Biochemist: This site on the bacterial hydrogenase maturation factor HypA poses a mixed chemical problem: a strand with backbone groups to pair, greasy side chains between it and a helix, and polar and acidic residues around them. How does one minibinder meet all that?

The target is: MHELSLAQNLIDQIVELAGEHGADKILKVVVGIGPFSGIVAESFSFGFNALKQEKVLTRAAILELDEPAPEYRCRACQHITTIRSDSPATMAMVAAQMMTDRRCPSCNTAALSPWGGNELLLKTIEME

The starting binder is: RRRRLEVMILFAYDGDILEMLERYFGKATIENVERVSDNDNTYRFTVDGRTYIARYIDLDDLN

The two are predicted to dock like this:
Amino acid sequence: MHELSLAQNLIDQIVELAGEHGADKILKVVVGIGPFSGIVAESFSFGFNALKQEKVLTRAAILELDEPAPEYRCRACQHITTIRSDSPATMAMVAAQMMTDRRCPSCNTAALSPWGGNELLLKTIEME
Amino acid sequence: RRRRLEVMILFAYDGDILEMLERYFGKATIENVERVSDNDNTYRFTVDGRTYIARYIDLDDLN
Repeated sequence: MHELSLAQNLIDQIVELAGEHGADKILKVVVGIGPFSGIVAESFSFGFNALKQEKVLTRAAILELDEPAPEYRCRACQHITTIRSDSPATMAMVAAQMMTDRRCPSCNTAALSPWGGNELLLKTIEME
Repeated sequence: RRRRLEVMILFAYDGDILEMLERYFGKATIENVERVSDNDNTYRFTVDGRTYIARYIDLDDLN
């Protein structure tokens, strides 16, 4: 449900920018989905692709999604690192992994916490 | 005729615009952050002598 409202607002921003630039057609839209945003990429893409059909301006737009790797900051030494996760596990396994995997590689303190990545970012619009 | 527009419109809950910009620009110093609109979260700022515009949209406002 949130993804649909988000997709609608994003399209509204794109339409406004296209109007300011005198564009007739949106060709491609690049969106970054932050790893800590809570946004389900497939749900967002579905909403975008459904809503884009309502205007000729957006009907042919191709949505490209970037999903950057999570970044963490050590609260003790401020070192920033990335930790890749290929797939989520059960909540119990995630909790155990967080206790083990959240040690700072620089100072070895168990002080890593998410650094940014709680946003969706409209990055690029291609138009003609 | 084709145009590529680089934009910076961020959507988040309880976002800290400075934190989001710092992550995006990384090593660079962000200067002169100024809100440029009365009723929205549009900001102008400078990174390495270049002026940027970013808009922050609070996801709570989309309810």

Structural biologist: Every structure and effect here is predicted, and none comes from measurement. The binder starts with its backbone hydrogen-bonded along the target strand from L120 to M127.

Biochemist: The first step is I57V. Binder I57, on strand 4, rests against Q13 of the target helix. What happens?

Structural biologist: It is expected to hurt badly. Valine only grazes target N9, although binder L59 gains contact with target L6. The shorter side chain probably cannot reach Q13. The start remains the parent sequence, the best so far, on which each swap is made.

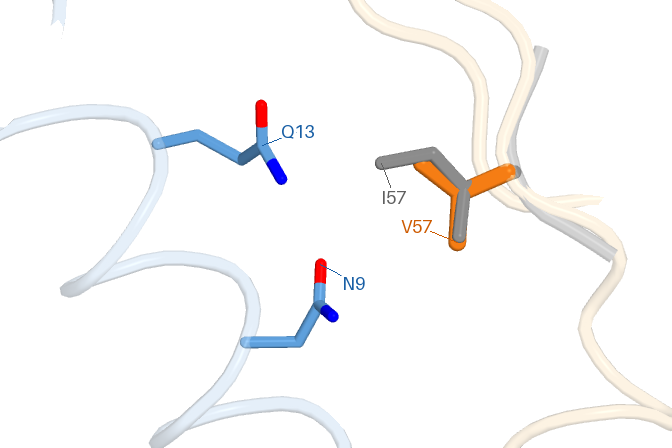
I57V near target N9 and Q13, with the old side chain gray, the new one orange and target residues blue. Only one of the repeated predictions is pictured each time, with dashes for its possible hydrogen bonds; a bond that most other predictions lack is treated as absent in the text.

Biochemist: And L5V? On binder strand 1, L5 nestles against target L17, H21 and M127 and pairs with the I125 backbone.

Structural biologist: That is expected to hurt greatly, leaving no reliable bound arrangement. Valine is shorter and branches nearer the backbone, so it may leave this largely nonpolar patch unfilled.

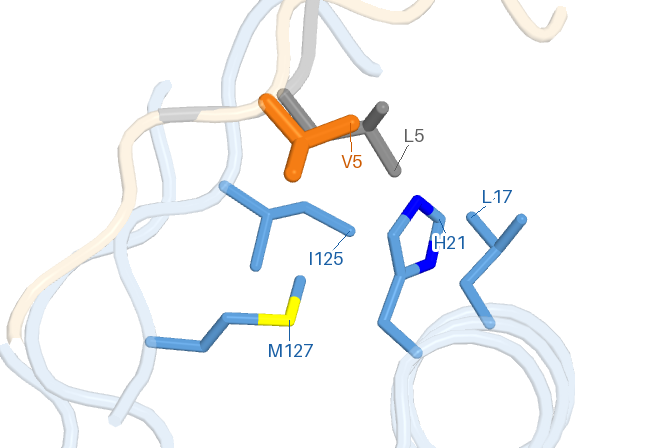
L5V with target L17, H21, I125 and M127.

Biochemist: Binder G26 lies in a loop, with no lasting target contact. What about G26R?

Structural biologist: This swap is expected to help. R26 forms a salt bridge with target E71, and binder R23 gains a hydrogen bond to the target A69 backbone. A long, positive side chain plausibly reaches an acid that glycine cannot. G26R joins the parent sequence.

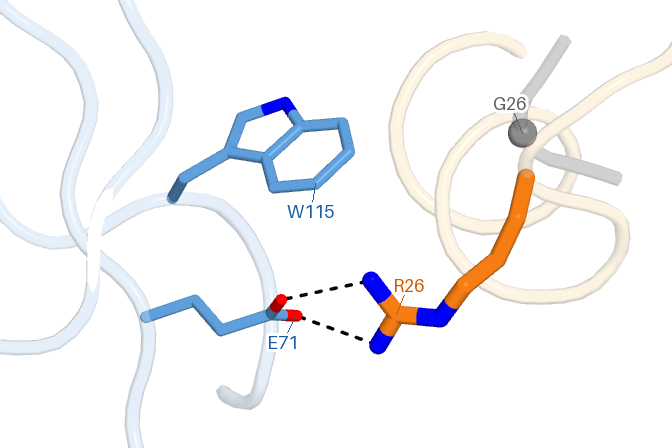
G26R with target E71 and W115.

Biochemist: On strand 4, binder R55 hydrogen-bonds to target Q13 and forms a salt bridge with E16. How does R55S fare?

Structural biologist: It is expected to hurt severely. The binder can no longer be placed with confidence. Serine is short and uncharged, so it presumably gives up these links to the helix.

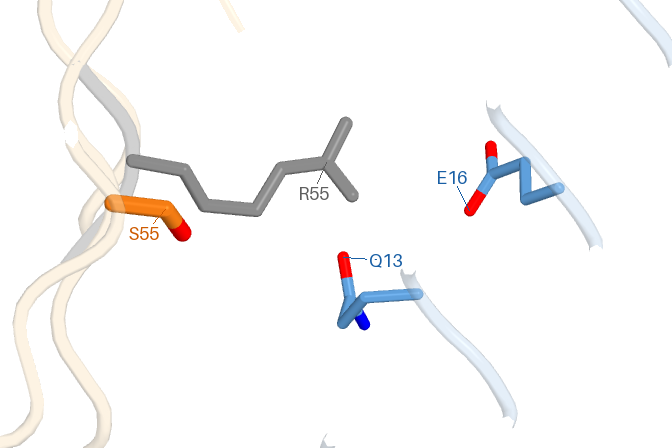
R55S laid onto the earlier design's pose, with target Q13 and E16.

Biochemist: Next is V7D. This binder loop valine touches target L17, L122 and I125 and pairs with the K123 backbone.

Structural biologist: Aspartate is expected to hurt a great deal, and no dependable complex emerges. Burying a charge among hydrocarbon side chains would cost it its water with little in return.

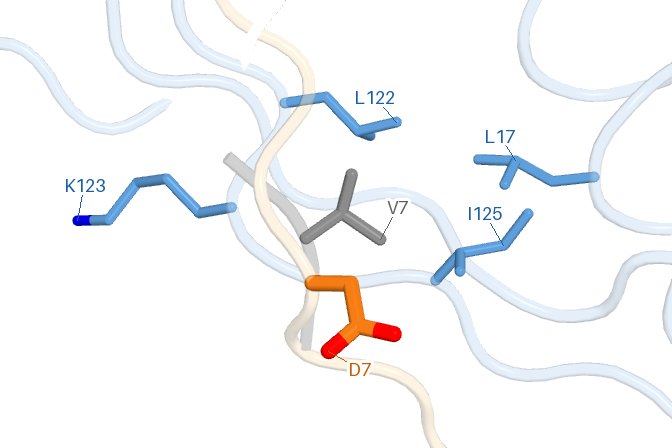
V7D with target L17, L122, K123 and I125.

Biochemist: What of R1Q, where the binder's first residue just brushes target M127 and E128?

Structural biologist: It is expected to make little difference, so R1 stays. Glutamine skims the same residues, suggesting that this tip contributes little.

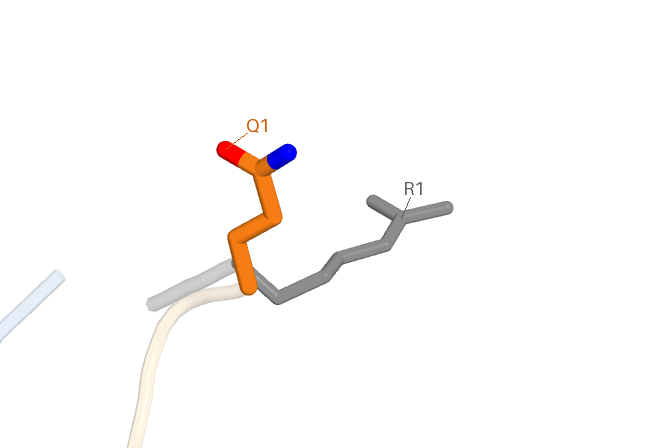
R1Q, with no target residue close enough to be drawn.

Biochemist: Binder A12, on strand 2, sits against target N118 and E119. What does A12L do?

Structural biologist: It is expected to hurt sharply. Leucine keeps those neighbours, but other contacts go, including binder F11 with target L6 and binder E19 with target W115. The extra bulk may nudge the strand out of position.

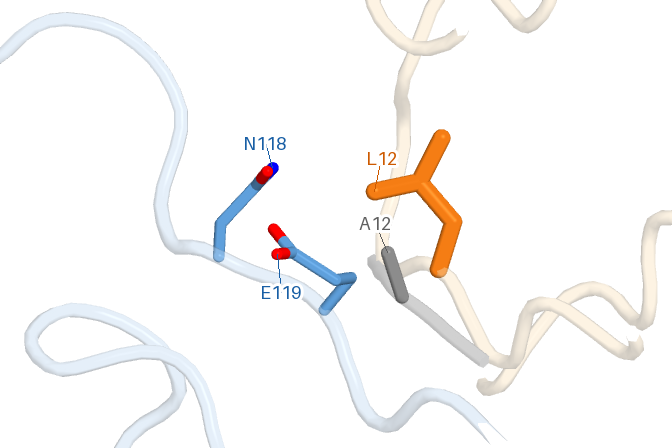
A12L with target N118 and E119.

Biochemist: Next door, binder F11 lies against target L6, N9, L10 and L120, and pairs with the L120 backbone. And F11W?

Structural biologist: The expected effect is about neutral, and the parent sequence keeps F11. Tryptophan retains the leucine contacts and backbone pairing, reaches target Q13 and L122, and hydrogen-bonds to N9. Binder E19 and R23 lose their links to target W115 and A69, respectively. A larger ring seems to fit without net benefit.

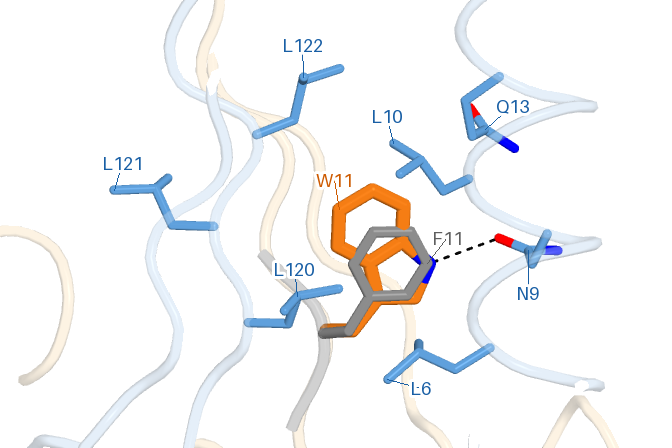
F11W with target L6, N9, L10, Q13, L120 and L122.

Biochemist: How about L62I, in the binder's tail, where leucine touches target N9?

Structural biologist: No real change is expected, and L62 stays. Isoleucine meets target S5 as well as N9, so these similar side chains apparently serve equally well.

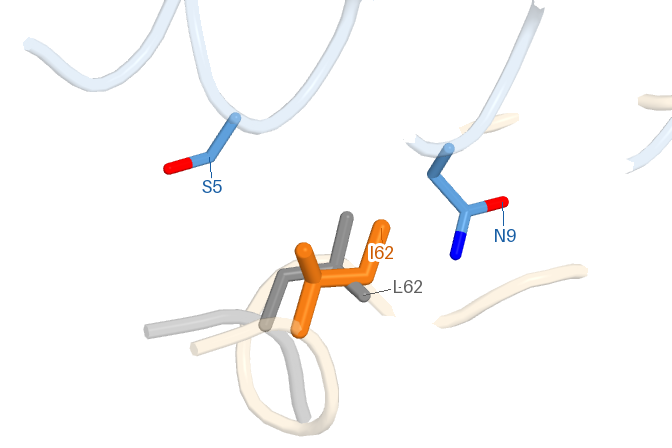
L62I with target S5 and N9.

Biochemist: In the parent sequence, R3 on strand 1 leans on target M127 and pairs with its backbone. What follows from R3Y?

Structural biologist: It is expected to hurt considerably. Tyrosine keeps those contacts, touches target H21 and hydrogen-bonds to its backbone. Farther off, binder M8 and R26 gain contacts while A12 and E19 lose theirs. The binder may shift, but the contacts do not clearly explain so large a loss.

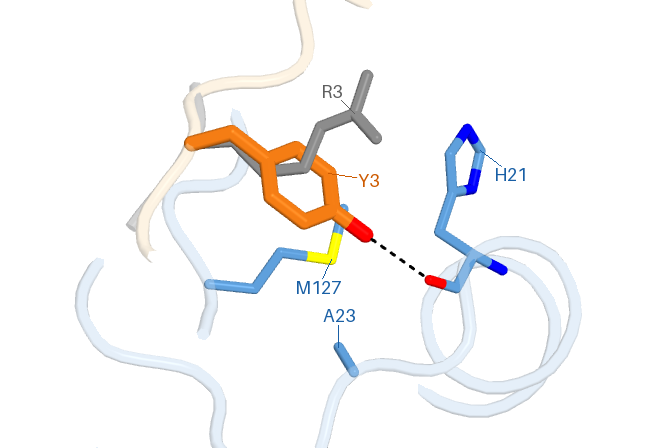
R3Y with target H21, A23 and M127.

Biochemist: Back to binder A12, against target N118 and E119. What about A12G?

Structural biologist: Glycine is expected to hurt. It scarcely reaches either residue, and binder M20 loses contact with target E119. Alanine's methyl probably fills a small space, and glycine may also loosen the strand.

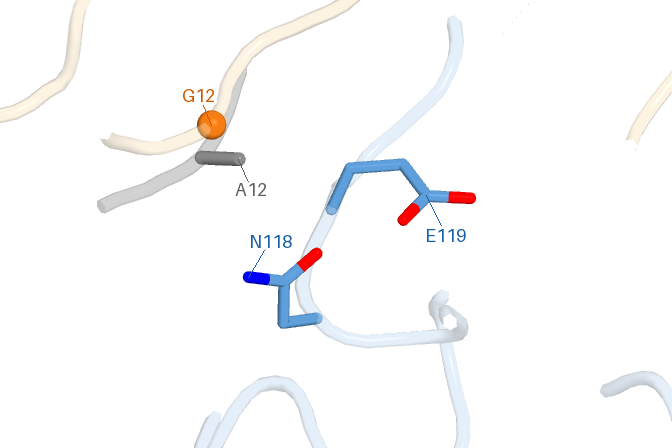
A12G with target N118 and E119.

Biochemist: And A12F, replacing that same methyl contact with a ring?

Structural biologist: That is expected to hurt heavily. Phenylalanine touches target E119 but loses N118. With leucine and glycine also falling short, the space seems sized for alanine.

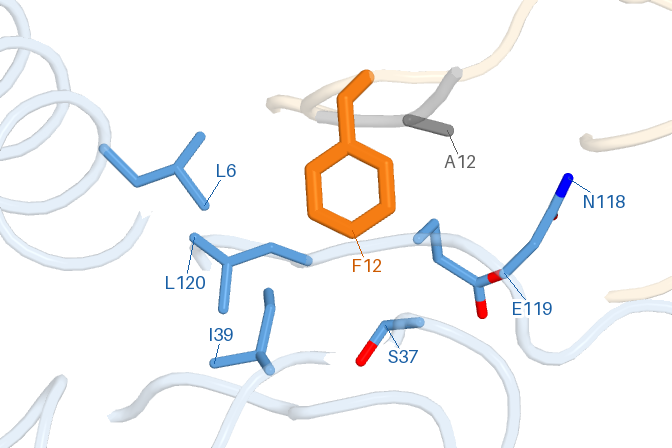
A12F with target L6, S37, I39, N118, E119 and L120.

Biochemist: The binder's own L10, on strand 2, lies against target L121. How does L10R turn out?

Structural biologist: It is expected to hurt badly. Arginine hydrogen-bonds to target N118 and forms a salt bridge with E119, but leaves L121, while binder A12, E19 and M20 lose contacts. The new polar links apparently cannot replace the nonpolar fit.

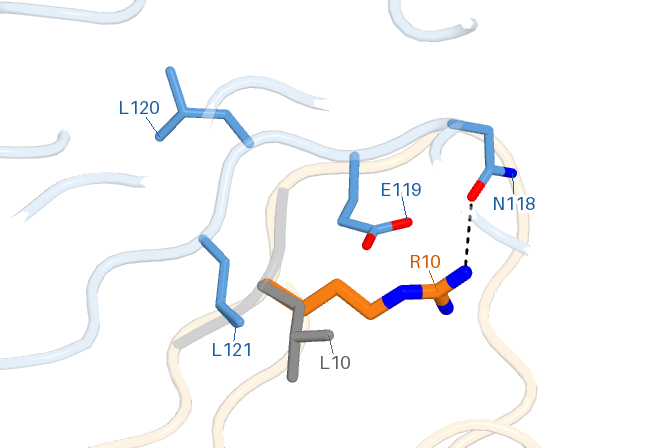
L10R with target N118, E119, L120 and L121.

Biochemist: What if that leucine against target L121 is changed by L10A?

Structural biologist: This is expected to hurt, though less than arginine. Alanine makes only glancing contact with target E119, L120 and L121. Both swaps suggest that covering L121 matters.

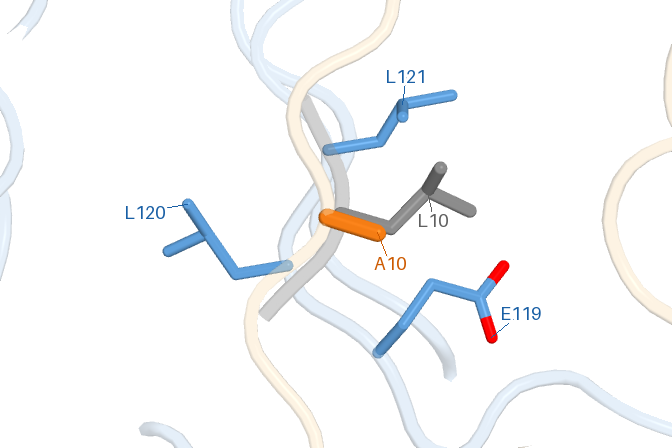
L10A with target E119, L120 and L121.

Biochemist: On the binder's helix, R23 forms salt bridges with target E71 and E119, hydrogen-bonds to the A69 and W115 backbones, and rests on W115 and G116. What does R23Y bring?

Structural biologist: The swap is expected to hurt greatly. Tyrosine still rests on target W115 and G116, but the salt bridges and hydrogen bonds vanish. This acidic patch likely prefers a flexible, positive hydrogen-bond donor.

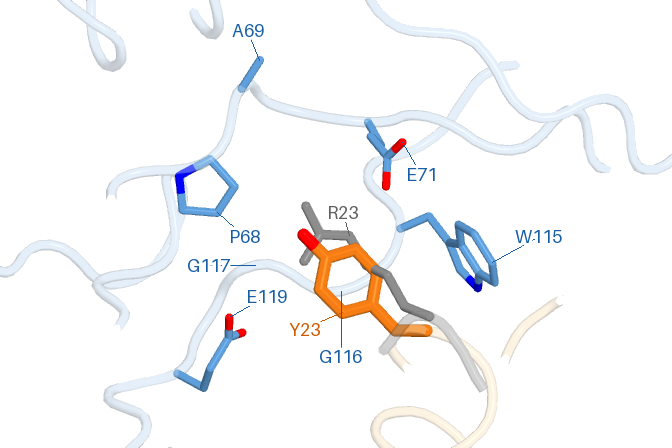
R23Y with target A69, E71, W115, G116 and E119.

Biochemist: Consider F11Y, at the binder ring that meets target L6, N9, L10 and L120.

Structural biologist: Tyrosine is expected to help, and it enters the parent sequence. It keeps those contacts and the backbone pairing, adding hydrogen bonds to target N9 and the target L10 backbone. Binder L59 and L62 also gain contacts on the target helix. Tryptophan bonds to N9 too, without benefit, so the advantage may lie in a well-placed hydroxyl on a ring of unchanged size. The links from binder E19 to target W115 and binder R23 to target A69 disappear here as well, so their loss alone is a poor explanation for earlier setbacks.

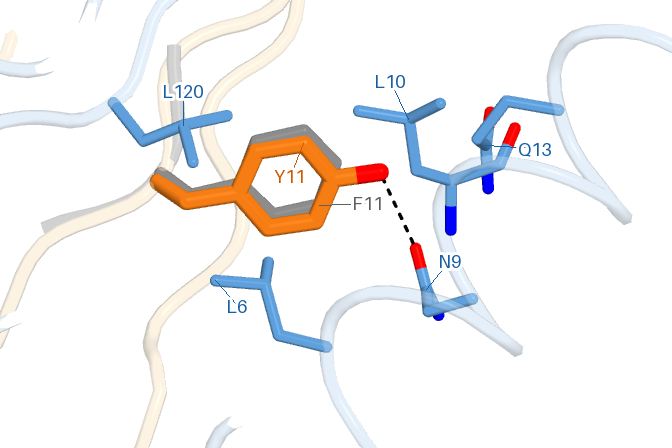
F11Y with target L6, N9, L10, Q13 and L120.

Biochemist: Which design comes out best?

Structural biologist: G26R+F11Y, which has a confidently modelled interface and is predicted to improve on the start: RRRRLEVMILYAYDGDILEMLERYFRKATIENVERVSDNDNTYRFTVDGRTYIARYIDLDDLN

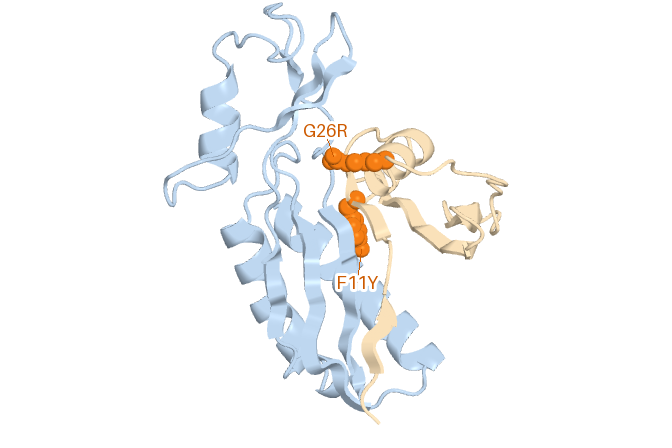
The final complex, with the target pale blue, the binder pale orange and the side chains changed by G26R+F11Y as orange spheres.

Biochemist: So what does this target want from a binder?

Structural biologist: The predictions favor backbone pairing along target L120 to M127, supported by nonpolar side chains: binder L5 and V7 toward target L17, and binder L10 over target L121. Binder position 11 does best with tyrosine and position 12 with alanine. Around that core, they favor binder R23 and R26 by the patch around target E71 and W115, binder R55 by target Q13 and E16, and binder I57 against that same Q13.

They disfavor shortening binder positions 5, 10, 55 or 57, putting aspartate at 7 or arginine at 10, enlarging or shrinking A12, and replacing R3 or R23 with tyrosine. Positions 1 and 62 tolerate the swaps tried. New polar contacts appear most useful when the existing nonpolar fit is preserved.